# Fitting antibody loops to a YcfA family protein

An arginine sat on a loop of the target, between a second arginine and a glycine, offering a positive charge and a long side chain to pack against. The target was a YcfA family protein from the bacterial candidate phyla, and the binder was an antibody Fv.

Target sequence: MKLPPSAKNITARRLISALKRDGFHLTTGRRGVLLFRHPDGRKVEVHFHHSGQTFPPKTLKAMIEDAAWTIEDLKRLKLIP

Starting design: VH: QVQLVQSGAEVKKPGSSVKVSCKASGGTLRKSVISWVRQAPGQGLEWMGWIVQELGLDNYAQKFQGRVIITADESSNTAYMELNSLKSEDTAVYYCAKQDNALPLSYDDDDDEEIIIWGQGTMVTVSS VL: DIVLTQTPLSLPVSLGDQASISCRSSQSLLESDGNSYLHWYLQKPGQSPKLLIYKASNRASGVPDRFSGSGSGTDFTLKISRVEAEDLGVYFCSQESGNGRLTFGAGTKLELK

Folding the sequences together gives this model.
Amino acid sequence: MKLPPSAKNITARRLISALKRDGFHLTTGRRGVLLFRHPDGRKVEVHFHHSGQTFPPKTLKAMIEDAAWTIEDLKRLKLIP
Amino acid sequence: QVQLVQSGAEVKKPGSSVKVSCKASGGTLRKSVISWVRQAPGQGLEWMGWIVQELGLDNYAQKFQGRVIITADESSNTAYMELNSLKSEDTAVYYCAKQDNALPLSYDDDDDEEIIIWGQGTMVTVSS
Amino acid sequence: DIVLTQTPLSLPVSLGDQASISCRSSQSLLESDGNSYLHWYLQKPGQSPKLLIYKASNRASGVPDRFSGSGSGTDFTLKISRVEAEDLGVYFCSQESGNGRLTFGAGTKLELK
Repeated sequence: MKLPPSAKNITARRLISALKRDGFHLTTGRRGVLLFRHPDGRKVEVHFHHSGQTFPPKTLKAMIEDAAWTIEDLKRLKLIP
Repeated sequence: QVQLVQSGAEVKKPGSSVKVSCKASGGTLRKSVISWVRQAPGQGLEWMGWIVQELGLDNYAQKFQGRVIITADESSNTAYMELNSLKSEDTAVYYCAKQDNALPLSYDDDDDEEIIIWGQGTMVTVSS
Repeated sequence: DIVLTQTPLSLPVSLGDQASISCRSSQSLLESDGNSYLHWYLQKPGQSPKLLIYKASNRASGVPDRFSGSGSGTDFTLKISRVEAEDLGVYFCSQESGNGRLTFGAGTKLELK
């Protein structure tokens, strides 16, 4: 998946909020790592230092792929315009 | 010095709800894990859940899932715990606790002291 | 969930005695950073709990050096070298797991003989 330039502005806070809106729930966490699971079997690890951080492009892409999100999902979840 | 001041004691009937407040002074709740813990008379401590307002996250003990709602209001620097469908076994002192550097927010720093500040507790009595 | 088993549940002492309280965890509390996230609290009558020891062996600010914690993984000990009247109350161990859940031991009541 090729991410639009606006995706680089996705913060940890916004990503976590989008995961919750898409039906993921926190199941496990450890120091700086949150594991979100969906009832349909999807899982996403979110690595962070603070809520306002953004992510390197490779890391962001991996999380979006684990969430099985398309560009249209990113728009629906208000992660990109 | 950070202080947590909780709302006053309450007497409730079975089947009703209670909402306990926890106001912080001398520091912000936003960047902390705010936990709610209860203690029935003569019993040990029982964790109910937490909120991390900075991340927009909450987490609940399985026993309370569906009955407890933990929220926070940044503008008033106040956290809340609402417990629904009260039963007599819910009679307890309810504490809020502010934890800095607690999981999942803990950052790797070997010198960080575990800092936890407890509120004074709120007695909730559930009787018919 | 992780279970913490404290022994003894009641510990009668005379002032000046040494006291020792055990906490055993059903799972290892050792994290990849080398710390065991096991904490000790004292709750005096009519008061909220107060932190004594964090991460198994570190004294919290203002805690006298007669308190010491030891252990790693699953077996932990709190020792008081010389019990003073202000030390009486209920001692709890607690654990902080990777999802931020807190689990507490049942408590050990330190009381005068």

All structures and binding effects described here were computed, not measured. Numbering runs sequentially along each chain rather than by an antibody scheme. Binder residues are marked heavy or light, and all others belong to the target. Each variant was compared with the reference, the best design up to that point.

## Around the second heavy-chain loop

With phenylalanine in place of heavy Leu55, histidine in place of heavy Leu57 and arginine in place of light Tyr37, the predicted complex was weaker. Neither this variant nor the starting design could be placed reliably on the target, so contacts offered no explanation.

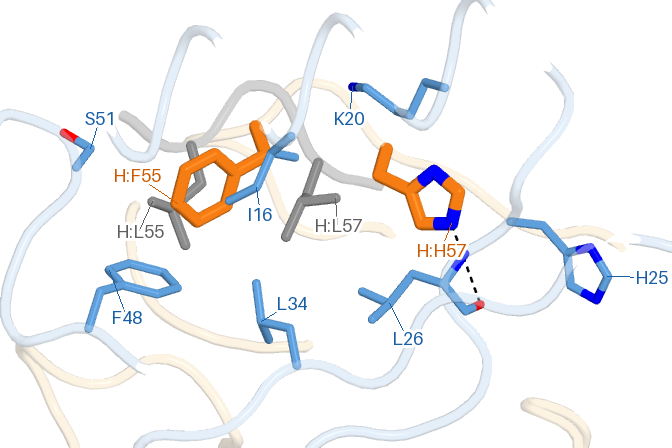
Heavy Phe55 and His57 near target Ile16, Leu34 and Phe48, with old side chains gray, new ones orange and target residues blue. The close-ups each come from a single predicted structure, whose polar contacts are dashed; the text goes by what most predictions agree on, which may be fewer bonds.

Tyrosine in place of both heavy Arg30 and heavy Leu55, with valine in place of light Tyr37, was a probable impairment. The binding position remained uncertain.

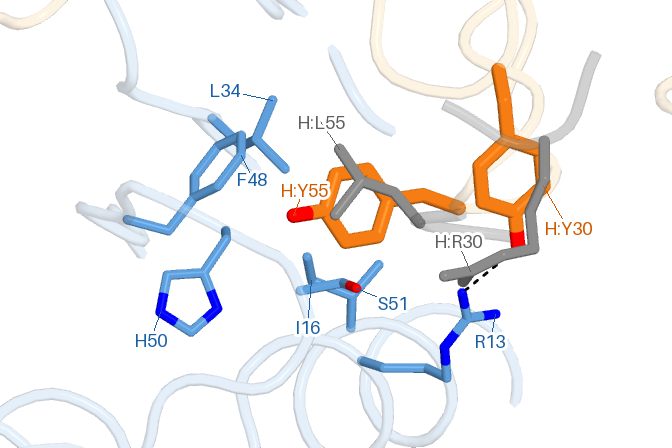
Heavy Tyr30 and Tyr55 near target Arg13, Ile16 and Phe48.

For phenylalanine in place of heavy Leu55 and threonine in place of light Asn99, the prediction was worse binding, again without a dependable pose. An aromatic ring at heavy 55 had never helped, though it was never tested alone.

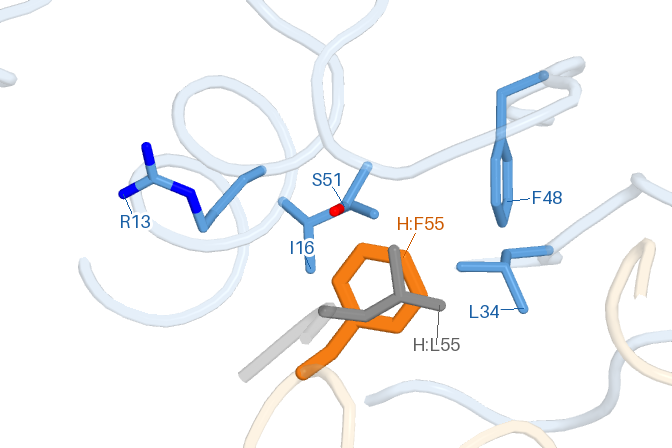
Heavy Phe55 near target Ile16, Leu34 and Phe48.

## The heavy chain at Phe48 and Lys20

The next variant had valine in place of heavy Pro104, proline in place of heavy Leu105 and threonine in place of light Ser97. Its predicted binding was judged better, and it became the reference. A defined pose emerged, with heavy Pro105, in the third heavy loop, resting against target Arg31, Gly32, Phe48 and His49. Heavy Val104 and light Thr97 made only glancing contact. Proline stiffens a loop and packs well against aromatic rings, which may have helped, but the three substitutions shared the credit.

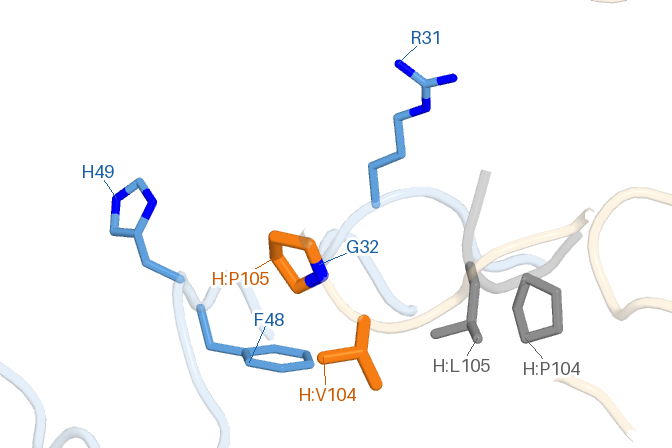
Heavy Val104 and Pro105 beside target Arg31, Gly32, Phe48 and His49, with the old binder laid onto the new pose.

When serine was introduced in place of heavy Asp58, the modelled complex was tighter, and the substitution was carried forward. A salt bridge and a backbone hydrogen bond to target Lys20 disappeared. However, heavy Gly56 now bonded to that lysine through its backbone, and heavy Leu55 packed against Ile16 and Ser51. Other contacts were lost, so the gain perhaps reflected a resettling of the loop.

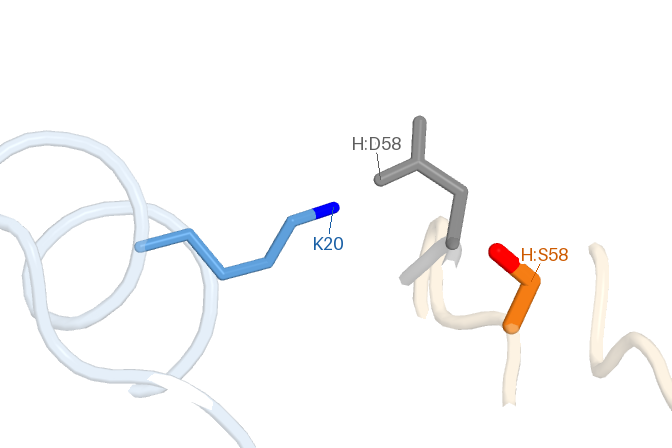
Serine in place of heavy Asp58, beside target Lys20.

Leucine in place of heavy Val104, isoleucine in place of heavy Glu114 and aspartate in place of light Glu31 were together a probable impairment. The valine had by now packed against target Phe48 and His49, whereas leucine only brushed the surface. Light Glu31 had formed a salt bridge with Arg31, which the shorter aspartate lost, possibly for lack of reach. Heavy 114 made no lasting contact either way.

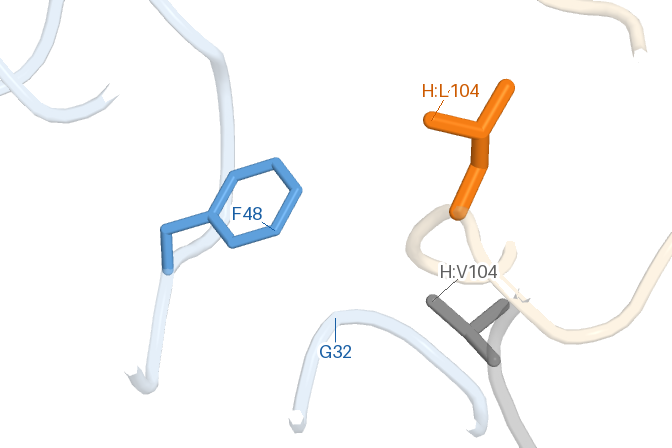
Heavy Leu104 near target Gly32 and Phe48, with the old binder laid onto the new pose.

## Contacts with the target's arginines

For glutamate in place of light Tyr37 and aspartate in place of both light Thr97 and light Gly98, the prediction was far worse binding. The tyrosine had packed against target Arg31, while the other two grazed Arg31 and Gly29. The variant had no reliable pose, so adding acids near arginines was not enough to secure a fit.

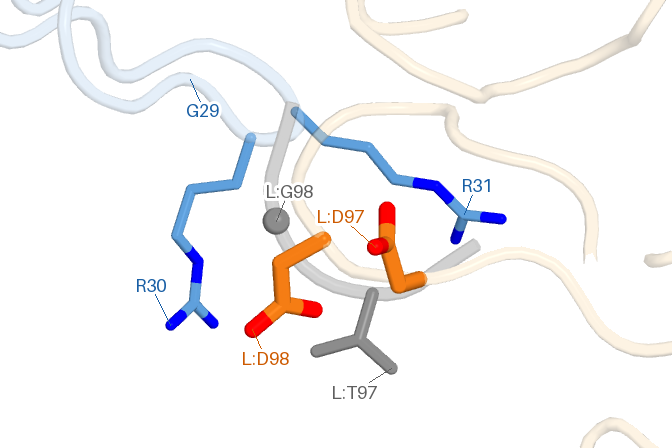
Light Asp97 and Asp98 near target Gly29, Arg30 and Arg31.

A variant with aspartate in place of heavy Glu54 and leucine in place of light Gly100 followed. Its predicted binding was judged better, making it the reference. The aspartate kept a backbone hydrogen bond to target Arg13 and a bond to Ser51, and added a salt bridge with Arg13. Here the shorter acid seemed better placed. Light Leu100 only skimmed Gly29, while heavy Leu103 gained packing against Leu26 and Gly29. Neither substitution was tested alone.

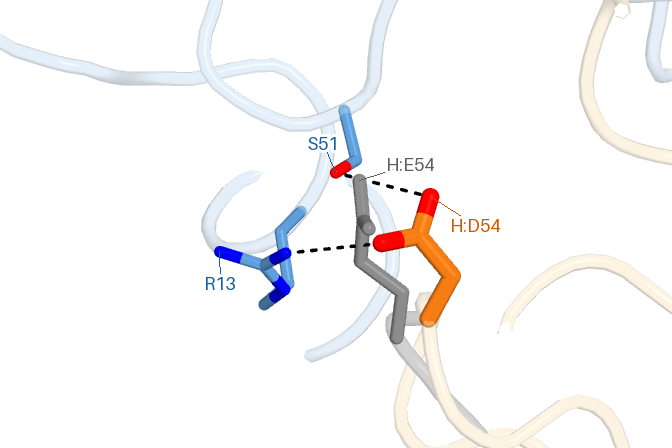
Aspartate in place of heavy Glu54, beside target Arg13 and Ser51.

With valine in place of light Asp33 and arginine in place of light Asn99, the predicted complex was weaker. Valine could not keep the aspartate's salt bridge with target Arg30. The arginine lost the asparagine's packing against Leu26 and Thr27 and its backbone pairing with Thr27. Both substitutions also made the binder more positive, plausibly a handicap on this basic surface.

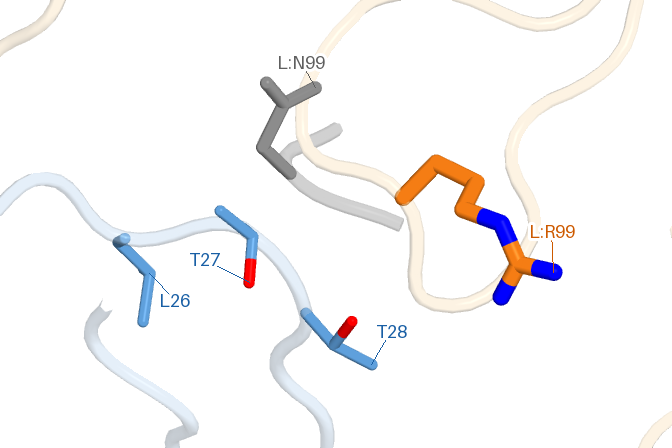
Light Arg99 near target Leu26, Thr27 and Thr28.

Serine in place of heavy Ala102 was a probable wash, and the reference stood. Both residues bonded to target Arg31 backbone to backbone, an interaction that needs no particular side chain.

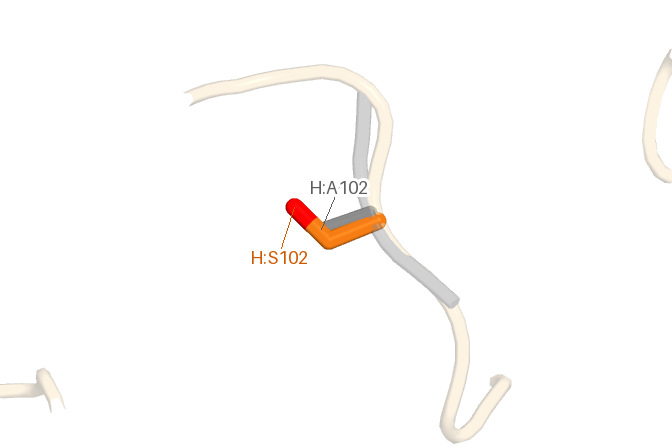
Serine in place of heavy Ala102, with no target residue close enough to be drawn.

## The third heavy-chain loop at Phe48 and His49

For serine in place of heavy Pro105 and asparagine in place of heavy Ser106, the prediction was far worse binding. Serine only grazed the patch that proline had covered. The loop also lost the bonds from heavy Ala102 to target Arg31 and from heavy Tyr107 to His49. Heavy 106 had no stable contact before or after, so losing the proline was the likelier cause.

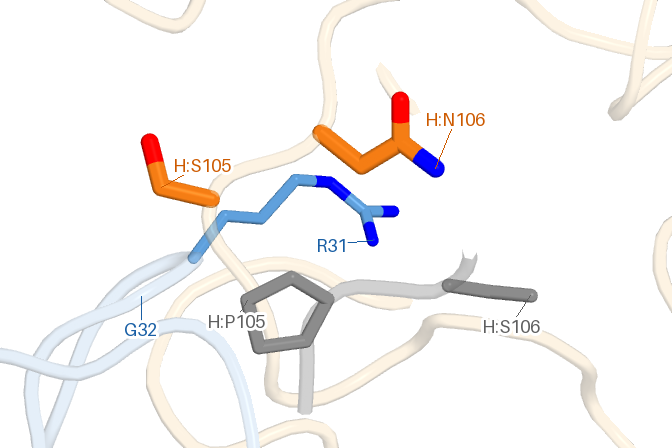
Heavy Ser105 and Asn106 near target Arg31 and Gly32, with the old binder laid onto the new pose.

Another variant combined alanine in place of heavy Val104, glutamine in place of heavy Pro105 and serine in place of heavy Tyr107. Its predicted binding was judged far worse. The pose shifted, and although the alanine packed against target Phe48 and His49, the glutamine made little contact. Serine lost the tyrosine's packing and hydrogen bond to His49, and heavy Leu103 left Leu26 and Gly29. Again, the proline may have been holding the loop in shape.

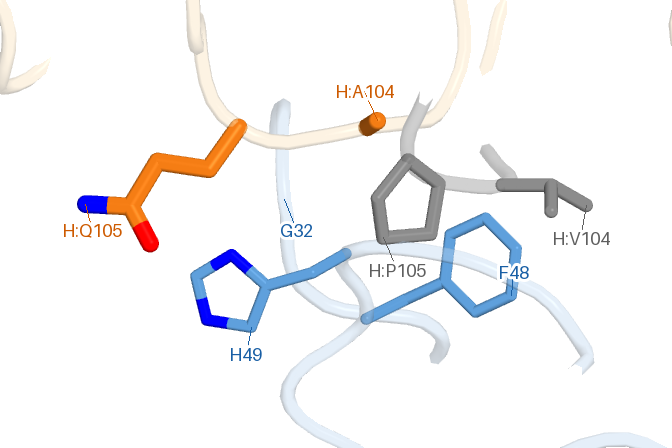
Heavy Ala104 and Gln105 near target Gly32, Phe48 and His49, with the old binder laid onto the new pose.

## The third light-chain loop at Gly29

When proline in place of heavy Val104 and alanine in place of light Gly98 were introduced, the modelled complex was much weaker. The valine had touched the target lightly, and the glycine had paired with the backbone of Gly29. No trustworthy pose remained. Two consecutive prolines might have overconstrained the heavy loop, but this variant could not separate the substitutions.

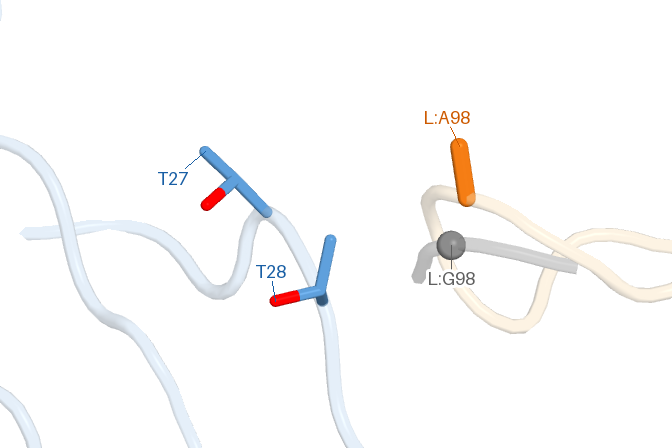
Light Ala98 near target Thr27 and Thr28, with the variant laid onto the reference's pose.

Serine in place of heavy Ala102, aspartate in place of heavy Tyr107 and alanine in place of light Gly98 were together a probable wash. The alanine kept the bond to target Gly29 and packed against Arg30, and the serine kept the bond to Arg31. The tyrosine's hold on His49 vanished, and light Glu31 took over the Arg30 salt bridge from light Asp33. Alanine could therefore fit, casting more suspicion on the previous variant's proline.

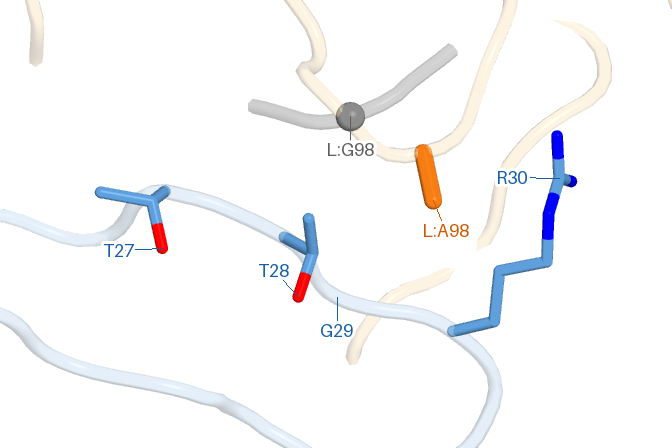
Light Ala98 beside target Thr27, Thr28, Gly29 and Arg30.

For glutamate in place of light Gly98, the prediction was far worse binding. The backbone pairing with target Gly29 broke, and light Asp33 and light Tyr37 lost their bonds to Arg30. With alanine tolerated, this lone substitution suggested room for only a small, neutral side chain.

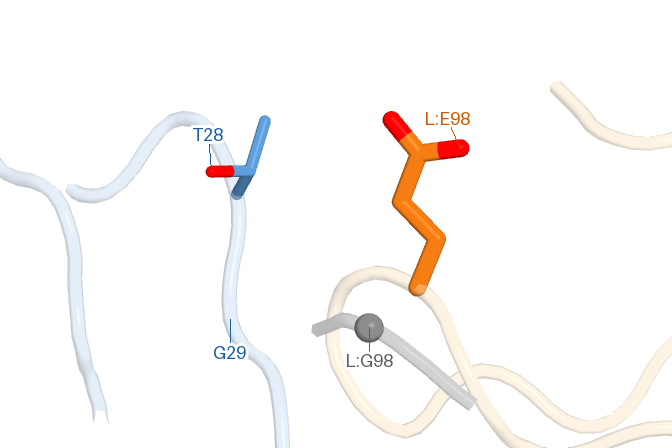
Light Glu98 near target Thr28 and Gly29, with the old binder laid onto the new pose.

The next variant carried glutamine in place of heavy Ala102, lysine in place of heavy Pro105 and methionine in place of light Asn99. Its predicted binding was judged far worse. Glutamine preserved the bond to target Arg31, and methionine moved its backbone pairing from Thr27 to Gly29. Lysine lost the proline's packing and brought positive charge near Arg31, making it the likeliest culprit.

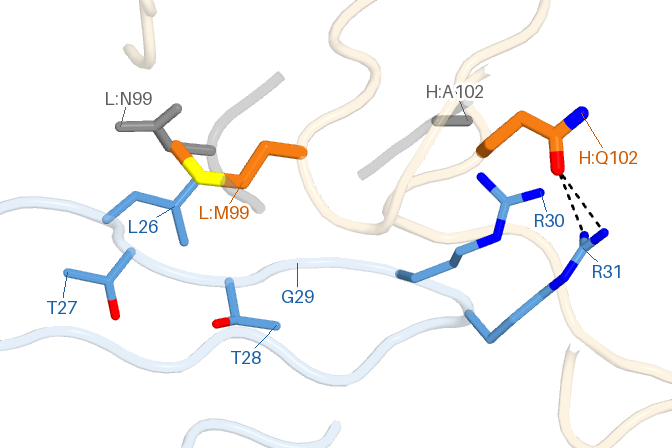
Light Met99 and heavy Gln102 along target Leu26 to Arg31.

With aspartate in place of heavy Ser58, alanine in place of light Gly98 and arginine in place of light Leu100, the predicted complex was tighter, and this became the reference. Aspartate restored the salt bridge with target Lys20. Alanine kept its backbone bond to Gly29, and arginine added a hydrogen bond to that same backbone. These gains apparently outweighed lost bonds to Arg30, Arg31 and His49. Since removing heavy Asp58 had earlier helped, its value remained unclear.

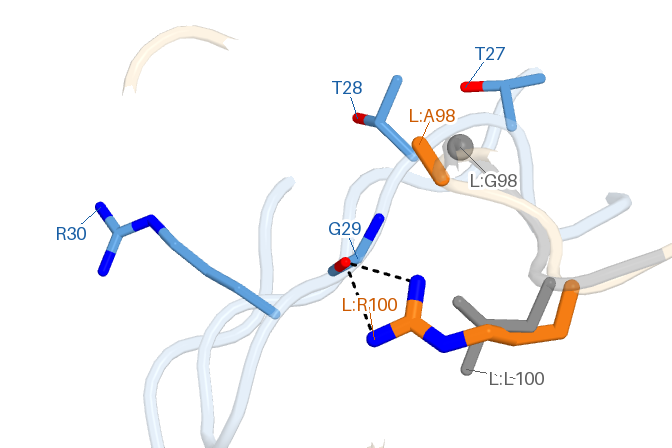
Light Ala98 and Arg100 beside target Thr27, Thr28, Gly29 and Arg30.

Serine in place of heavy Ala102, aspartate in place of heavy Tyr107 and serine in place of light Leu102 were together a probable improvement, and were kept. Heavy Ser102 regained the backbone bond to target Arg31, heavy Asn101 packed against Arg31, and light Glu31 formed a salt bridge with Arg30. The other two positions made no lasting contact before or after. Heavy Ser102 alone had earlier changed nothing, so the gain could not be pinned on it.

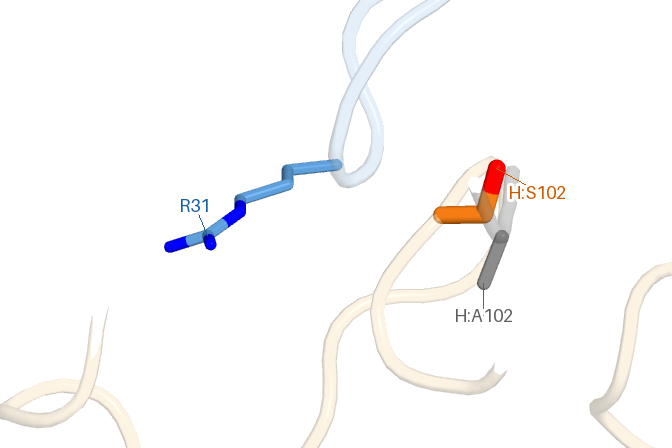
Serine in place of heavy Ala102, beside target Arg31.

## The whole interface

That last variant was the best overall, with a confidently modelled interface and far better predicted binding than the starting design.

Final design: VH: QVQLVQSGAEVKKPGSSVKVSCKASGGTLRKSVISWVRQAPGQGLEWMGWIVQDLGLDNYAQKFQGRVIITADESSNTAYMELNSLKSEDTAVYYCAKQDNSLVPSDDDDDDEEIIIWGQGTMVTVSS VL: DIVLTQTPLSLPVSLGDQASISCRSSQSLLESDGNSYLHWYLQKPGQSPKLLIYKASNRASGVPDRFSGSGSGTDFTLKISRVEAEDLGVYFCSQETANRRSTFGAGTKLELK

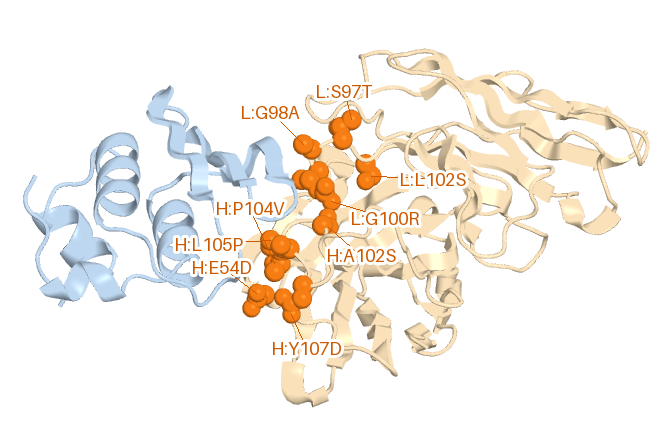
The final complex, with the target pale blue, the binder pale orange and side chains that differ from the start as orange spheres.

The predictions favored a binder that followed the target's backbone from Gly29 to Gly32, using a small residue at light 98, alanine or serine at heavy 102, and heavy Leu103. They favored proline at heavy 105, against Arg31, Gly32, Phe48 and His49, with valine just before it. Leucines at heavy 55, 57 and 103, along with heavy Trp50, covered the hydrophobic surface of Ile16, Leu26, Leu34, Phe36 and Phe48.

Acids suited particular places: heavy Asp54 met Arg13, light Glu31 met Arg30 and, with less certain benefit, heavy Asp58 met Lys20. Light Tyr37 packed against Arg30. Some like charges were tolerated, including light Arg100 near Arg30.

The predictions argued most clearly against an acid at light 98 and against replacing heavy Pro105. On weaker evidence from combined substitutions, they also disfavored proline at heavy 104, aromatic rings at heavy 55 and the loss of light Tyr37.